# Substitutions in a minibinder against Cmr5

The target is the CRISPR type III-B/RAMP module-associated protein Cmr5 from Dethiosulfovibrio.

Target sequence: MTVTREQCFAQRAFKAVSDRIDGFGGSDRDKKLKEYKSFVRSFPALIQSCGLAQALAFAISKNHGDVVEDLMATLDHQGNSQDFQESVRTCQLRDYMRKSREAMDAAGWVKRYADGLIEDKE

Starting binder sequence: SSEKAKKLLDAYIAFRPDPEGDEEVANAYAKAVGDFVKSEEDFKKLGLSDAEAKAFKKQQEDGAPTNQIAYLLHINNGDKMLKALKKLKNS

Predicted starting complex, target first:
Amino acid sequence: MTVTREQCFAQRAFKAVSDRIDGFGGSDRDKKLKEYKSFVRSFPALIQSCGLAQALAFAISKNHGDVVEDLMATLDHQGNSQDFQESVRTCQLRDYMRKSREAMDAAGWVKRYADGLIEDKE
Amino acid sequence: SSEKAKKLLDAYIAFRPDPEGDEEVANAYAKAVGDFVKSEEDFKKLGLSDAEAKAFKKQQEDGAPTNQIAYLLHINNGDKMLKALKKLKNS
């Protein structure tokens, strides 16, 4: 019996999103949750339309390094966000295509759990 | 030039049927893209709209790697690019 890549992504995304939700606090918790959910919902499509390298840079520029970290946790990527982004910028086209497909799939799992675990308010 | 357009056409024809099959074929396509697209006008020569060409050029200026540009051209504009390159070959 083997655990599939999809099962691994599902397990890691569930943990990453759950931990993210638990980590938001303070007077602006509801705002942070709403902003996280909103960005995560659009992120897979952003990878598809703008490419993985630009989607990661955009996430950082919009103060959503948290989404990049949760994606990396789902991918089980060793290293920090800067190393991940550098690998995407410098890898050859074949590796870029593989990384893009895996990242889109993993981002889809993060989105599914954000949709399921974060309630819309108002 | 016409020579760069022919090189890109030949590289894309080889790449398109099996993008993940041969690393040297993929690298040749990516290199040919990088050699061809230097300005908004070059993107327009590939059949892209004014808006698309501006968006791609801005991505380049913002530091997008050539491999991302080549990938996006393939997945979002491949049919248009192939058609446009065939026209450029004939002119």

All structures, and all judgments of whether binding rises, falls or holds, are computed rather than measured.

(1) The first mutant is P19W/Q68D, and the incumbent, or best design so far, is the starting binder. Its loop residue P19 rests on target M97, while Q68 in helix 5 hydrogen-bonds to Y96 and the backbone of C50, A53 and Q54 on the target. In the prediction, P19W/Q68D appears to impair binding severely. No reliable complex emerges. Aspartate may be too short to reach these partners, or tryptophan too bulky for the loop.

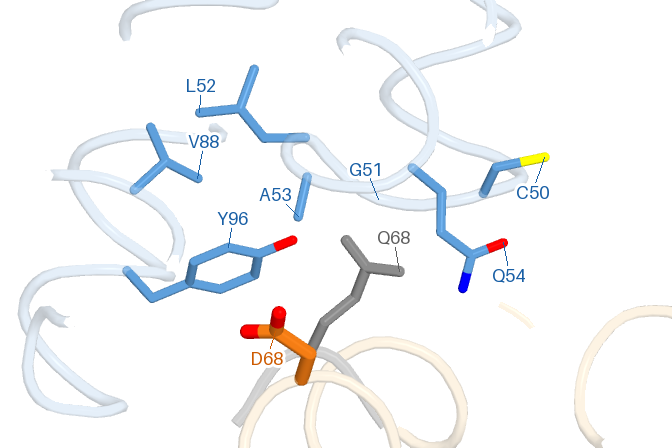
Q68D beside target C50 to Q54, V88 and Y96, with the old side chain gray, the new one orange and target residues blue. Only one of the repeated predictions is pictured each time, with dashes for its possible hydrogen bonds; the discussion ignores those that don't recur across predictions.

(2) N27P/N76W replaces asparagines in helices 2 and 5. N27 only grazes target Q92 and L93, and N76 grazes target Q48. The pair renders the binder far less potent in predicted binding. The model finds no convincing placement. Proline lacks the backbone NH that a helix uses and may distort helix 2, although the large tryptophan could also be responsible.

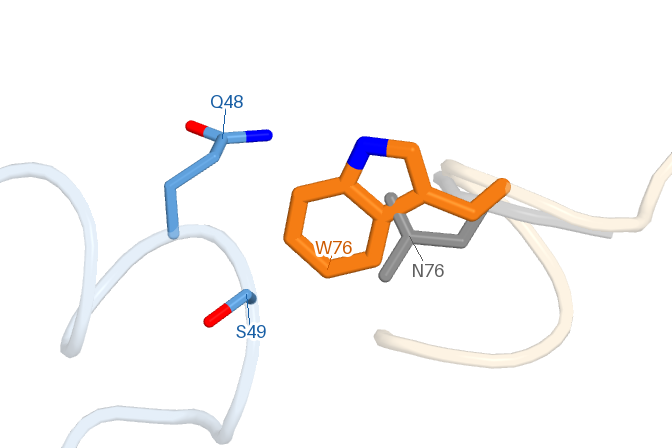
N76W, overlaid on the incumbent's pose, near target Q48 and S49.

(3) N67S shortens a helix 5 residue that hydrogen-bonds to the backbone of target C91 and lies against L93. The variant is predicted to perform on par with the incumbent, which is retained. S67 keeps both contacts and adds a bond to the target's L93 backbone and packing on Y96. Binder G21 and N27 also pick up contacts with target R94 and Q92. Serine seems an adequate replacement, but the extra contacts bring no evident gain.

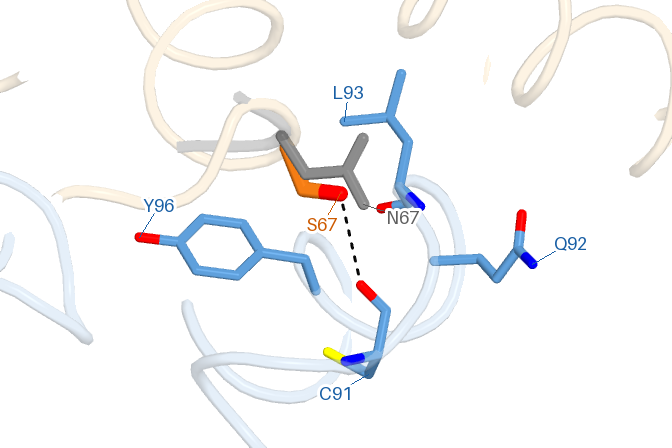
N67S with target C91, Q92, L93 and Y96.

(4) A30F/A64T enlarges two alanines: A30 in helix 2, which touches target L93, and A64 in a loop, which touches target Q54. If these substitutions are made, the binder is expected to bind much worse. Its position on the target becomes uncertain. Binder F15, A26, Y29 and N67 already surround L93, so a phenyl ring may not fit, but the effect of the threonine cannot be separated.

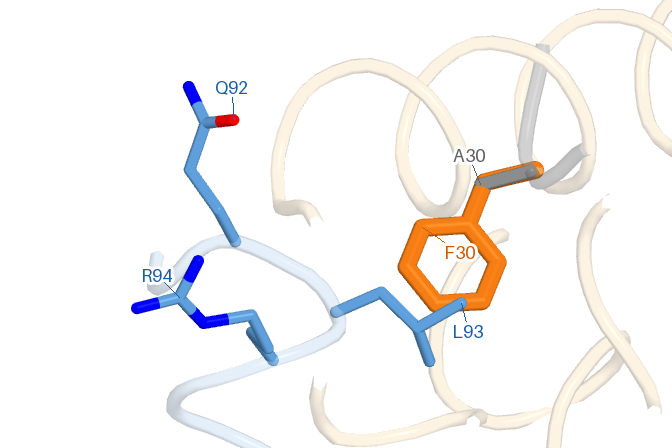
A30F, overlaid on the incumbent's pose, near target Q92, L93 and R94.

(5) F15Y/Q59R alters F15 in helix 1, which packs against target L93 and M97, and Q59 in helix 4, which skims target C50 and Q54. This mutant falls far short of the incumbent in computed binding. It yields no dependable complex. Tyrosine could bury a hydroxyl in a nonpolar contact, and arginine brings length and charge to the other position. Either might account for the loss.

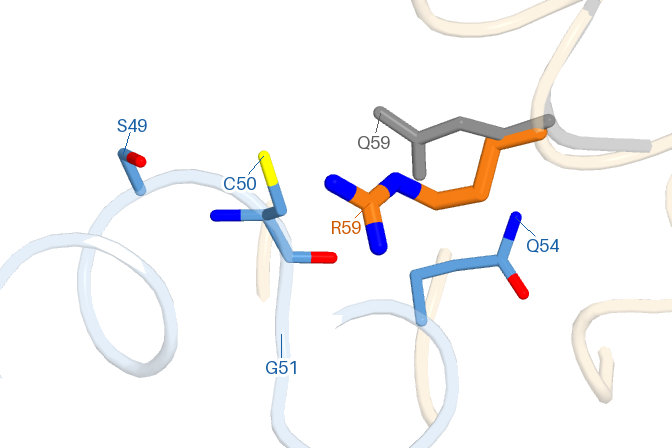
Q59R, overlaid on the incumbent's pose, near target S49, C50, G51 and Q54.

(6) N67A/Y71L removes the amide that bonds to the backbone of target C91, along with a helix 5 ring that covers target Y96, M97 and S100. The pair appears to have no real effect on predicted binding and is not carried forward. A67 touches target L93 and Y96, and L71 keeps Y96 and M97. Binder L72 loses target G51, while binder G21 and A26 gain contacts with target R94. Nonpolar packing may be enough to offset the missing hydrogen bond.

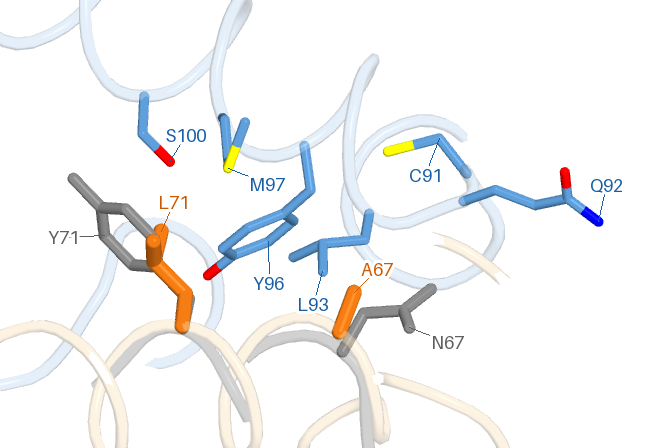
Y71L and N67A with target C91, Q92, L93, Y96, M97 and S100.

(7) N67Q/N76K lengthens two helix 5 side chains, N67 at target C91 and L93, and N76 at the fringe of target Q48. It renders the binder more potent in predicted binding and becomes the incumbent. Q67 hydrogen-bonds to the target backbone at both R89 and C91 and packs on L93 and Y96. K76 bonds to the backbone of target S49, and binder N27 settles against target Q92. Longer side chains plausibly reach backbone groups that the asparagines miss, though this mutant alone cannot divide the credit.

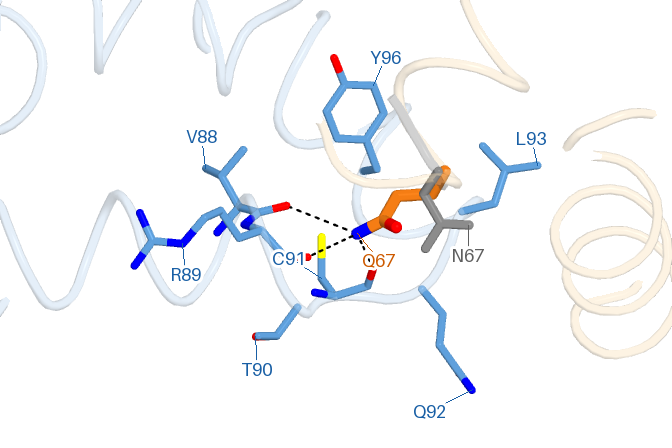
N67Q with target V88 to L93 and Y96.

(8) A26E/P65M changes A26 in helix 2, which contacts target L93, and the loop residue P65, which sits against target A53 and R89. The variant is predicted to perform far worse than the incumbent. No binding mode is assigned with confidence. Glutamate places a charge beside a hydrophobic side chain, and losing proline may loosen the loop leading into helix 5. Both explanations remain open.

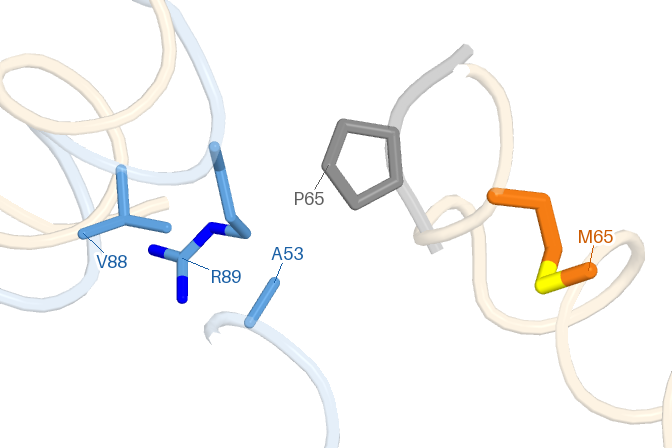
P65M, overlaid on the incumbent's pose, near target A53, V88 and R89.

(9) A64G/K76L removes the methyl group that touches target Q54 and the lysine that bonds to the backbone of target S49. With these substitutions, the binder is expected to bind much worse. G64 and L76 hardly meet the target, and new contacts from binder A26 to target R94 and from binder Q59 to target C50 and Q54 do not compensate. Leucine's side chain cannot donate a hydrogen bond, and glycine may make the loop too flexible.

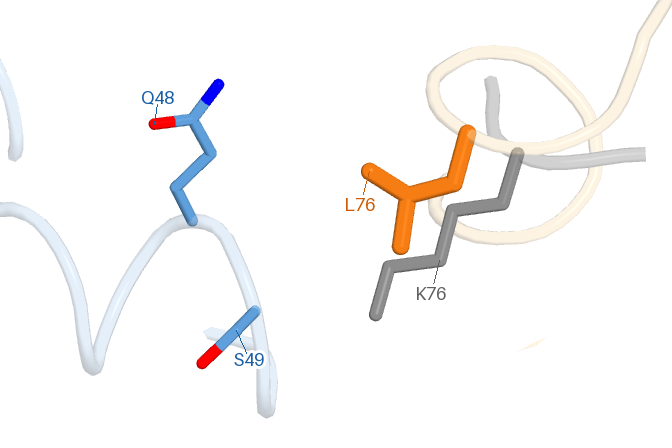
K76L with target Q48 and S49.

(10) Q67N restores the original asparagine while keeping K76. The outgoing glutamine bonds to the backbone of target R89 and C91 and packs on L93 and Y96. This mutant underperforms the incumbent in modelled binding. N67 keeps target C91 and L93 and touches Q92, but loses R89 and Y96. Binder Q68 also loses a backbone bond to target L52. The reversion isolates position 67 and suggests that glutamine's additional methylene supplies useful reach.

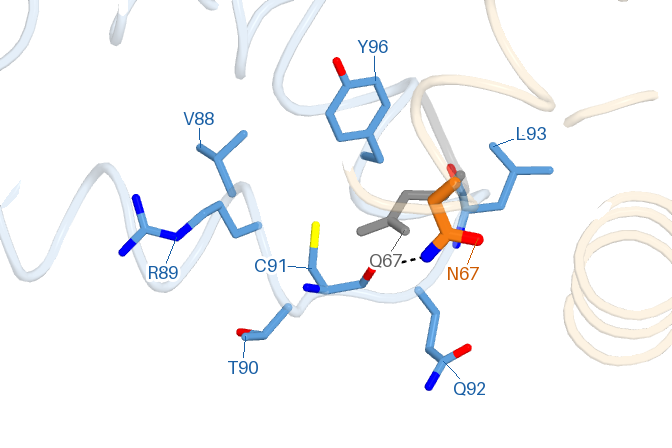
Q67N with target V88 to L93 and Y96.

(11) A30V/Y71N replaces the alanine against target L93 and the tyrosine against target Y96 and M97. In the prediction, the pair appears to impair binding greatly. V30 still touches L93, whereas N71 contacts L93 and Y96 but no longer M97. Binder N27 loses target Q92, and binder Q68 its bond to target L52. A small polar amide is probably a poor cover for this hydrophobic surface, although valine may contribute.

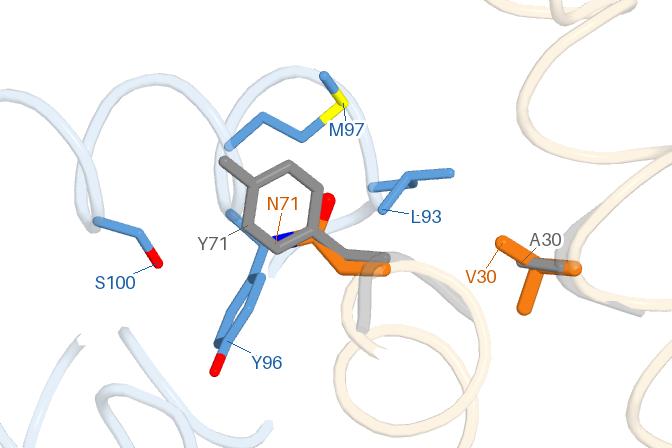
Y71N and A30V with target L93, Y96, M97 and S100.

(12) I13E/Q68E introduces two glutamates. I13 in helix 1 has no stable target contact, while Q68 bonds to Y96 and the backbone of C50, L52 and A53 on the target. The pair renders the binder far more potent in predicted binding and becomes the incumbent. E13 makes no steady contact either. E68 bonds to the backbone of target L52, A53 and Q54 and to the Q54 side chain, and packs on G51, A53 and Y96. These backbone partners begin a target helix, where free NH groups and the helix dipole suit a carboxylate. E68 is thus the likelier cause, but an indirect effect of E13 is not excluded.

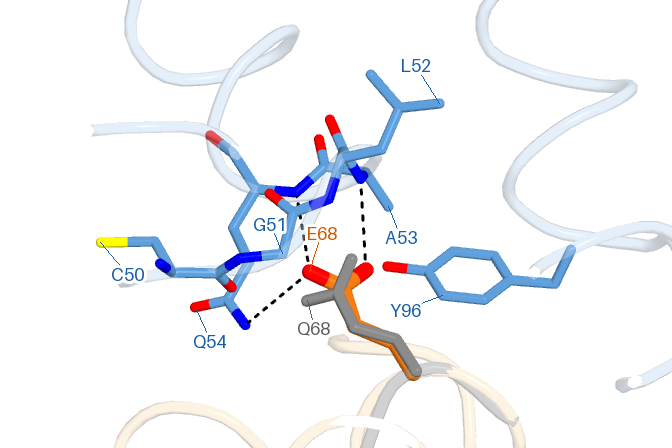
Q68E with target C50 to Q54 and Y96.

(13) E68S changes only the glutamate that bonds to target L52, A53 and Q54. The variant is predicted to perform far worse than the incumbent. S68 contacts only target Y96, through packing and a hydrogen bond, and all bonds to the start of the helix disappear. This supports a need for both length and hydrogen-bond acceptors at position 68.

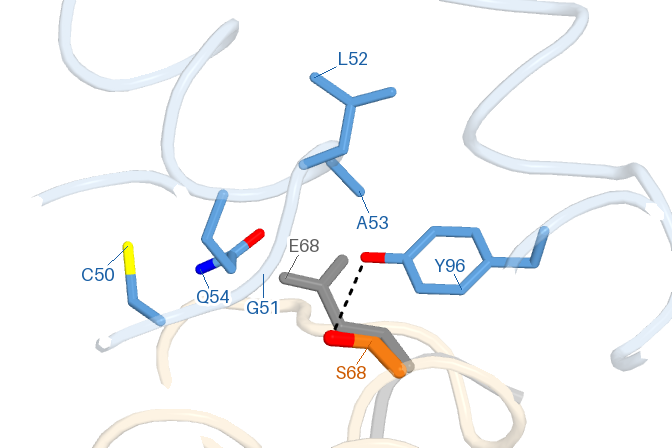
E68S with target C50 to Q54 and Y96.

(14) Q59G removes a helix 4 side chain that now packs against target Q54. If this substitution is made, the binder is expected to bind better, and the mutant becomes the incumbent. G59 makes only marginal contact with Q54. The contacts do not explain the gain, particularly as glycine usually destabilizes helices. One possibility is that it relieves crowding around Q54, a partner of binder E68.

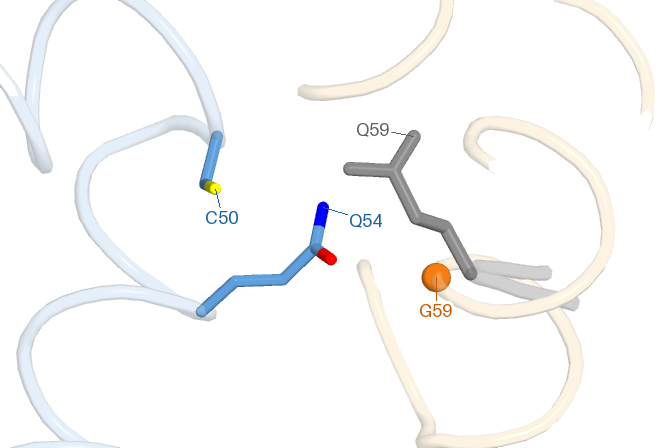
Q59G with target C50 and Q54.

(15) E23D/E68L shortens E23 in helix 2, which lies against target R94, and replaces the carboxylate bonded to target L52, A53, Q54 and Y96. This mutant trails the incumbent by a wide margin in computed binding. No trustworthy complex is obtained. Leucine cannot accept the hydrogen bonds made by E68, which fits the loss seen with serine. The contribution of D23 is unresolved.

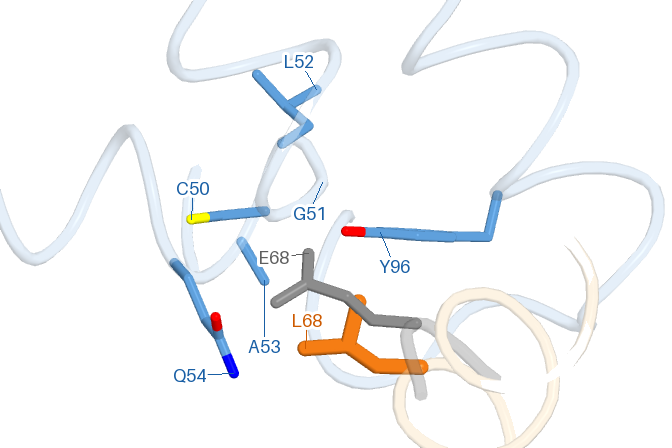
E68L with target C50 to Q54 and Y96.

(16) P19T/A26Q replaces the proline on target M97 and the alanine on target L93 and R94. The pair appears to impair predicted binding. T19 largely loses M97, while Q26 packs on L93, R94 and M97 and bonds to the R94 backbone. These added contacts do not rescue the mutant. Proline's packing and rigidity may be worth more, or glutamine may be awkward beside L93.

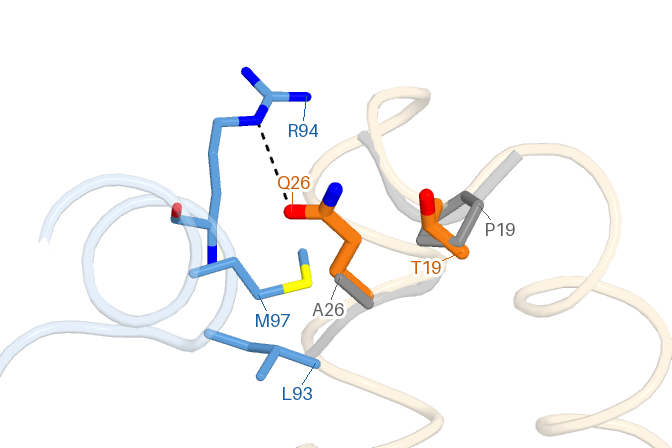
A26Q and P19T with target L93, R94 and M97.

(17) E20K/K76L reverses the charge of a loop residue that forms a salt bridge with target R101 and replaces the lysine bonded to target S49. It renders the binder far less potent in predicted binding. The model cannot settle on a complex. K20 would be expected to repel R101, and L76 cannot keep the side-chain bond to S49. Both mutants containing K76L fare badly, but each carries a second substitution.

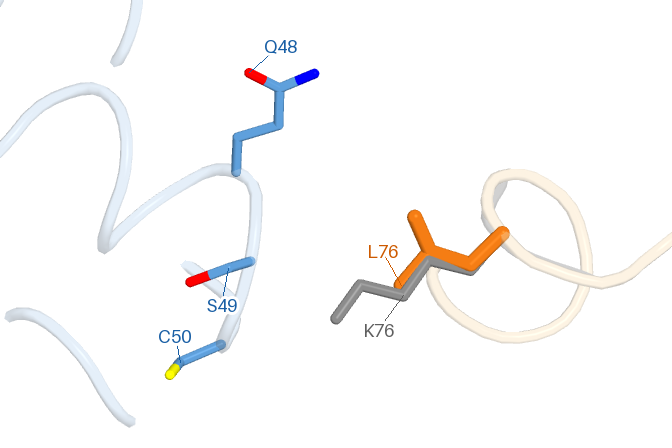
K76L, overlaid on the incumbent's pose, near target Q48, S49 and C50.

(18) A30V, now made alone, enlarges the alanine against target L93. The variant is predicted to perform on par with the incumbent, which is retained. V30 keeps the L93 contact, while binder A26 loses target R94. The position seems to tolerate a modest increase in size. This points to Y71N as the main liability in mutant 11, although the background has since changed.

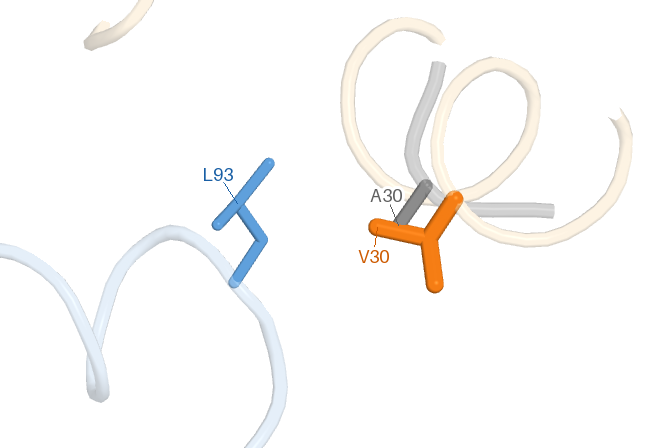
A30V with target L93.

The best design overall is mutant 14, which carries I13E/Q59G/N67Q/Q68E/N76K. Its interface is modelled with confidence, and its predicted binding is far better than that of the starting binder.

Final binder sequence: SSEKAKKLLDAYEAFRPDPEGDEEVANAYAKAVGDFVKSEEDFKKLGLSDAEAKAFKKGQEDGAPTQEIAYLLHIKNGDKMLKALKKLKNS

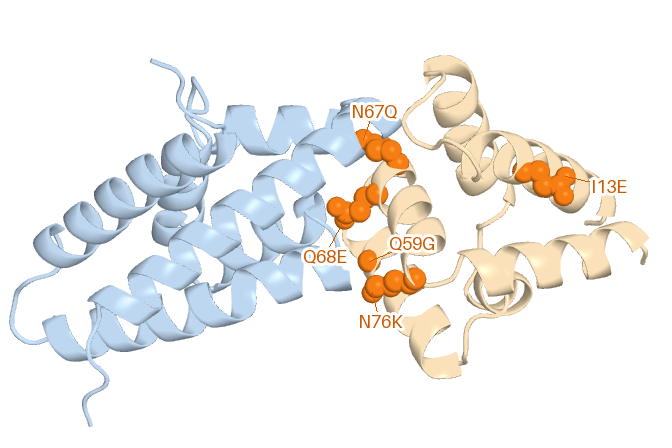
The final complex, with the target pale blue, the binder pale orange and side chains that differ from the start as orange spheres.

The predictions favor a binder that reaches the target's exposed backbone with long polar side chains. The clearest case is glutamate at binder position 68, facing the helix that begins at target L52, A53 and Q54. Serine there is strongly disfavored, as are double mutants containing aspartate or leucine. Glutamine is preferred to asparagine at position 67, where it bridges the backbone of target R89 and C91. Lysine at 76 adds a bond to target S49, although its benefit is never isolated.

The predictions also favor nonpolar cover for target L93, Y96 and M97, supplied by binder F15, P19, A26, Y29, A30 and Y71. Position 30 accepts alanine or valine, and position 71 appears to accept leucine, tested only alongside N67A. At the edges, the best design keeps E20 paired with target R101, E23 against target R94, and A64 and P65 against target Q54 and A53. Glycine is preferred to glutamine at binder position 59.

On the weaker evidence of double mutants, the changes to avoid are polar or bulky groups crowding the hydrophobic patch, a positive charge facing target R101, proline within helix 2, and loss of the loop prolines. Additional contacts do not by themselves improve predicted binding.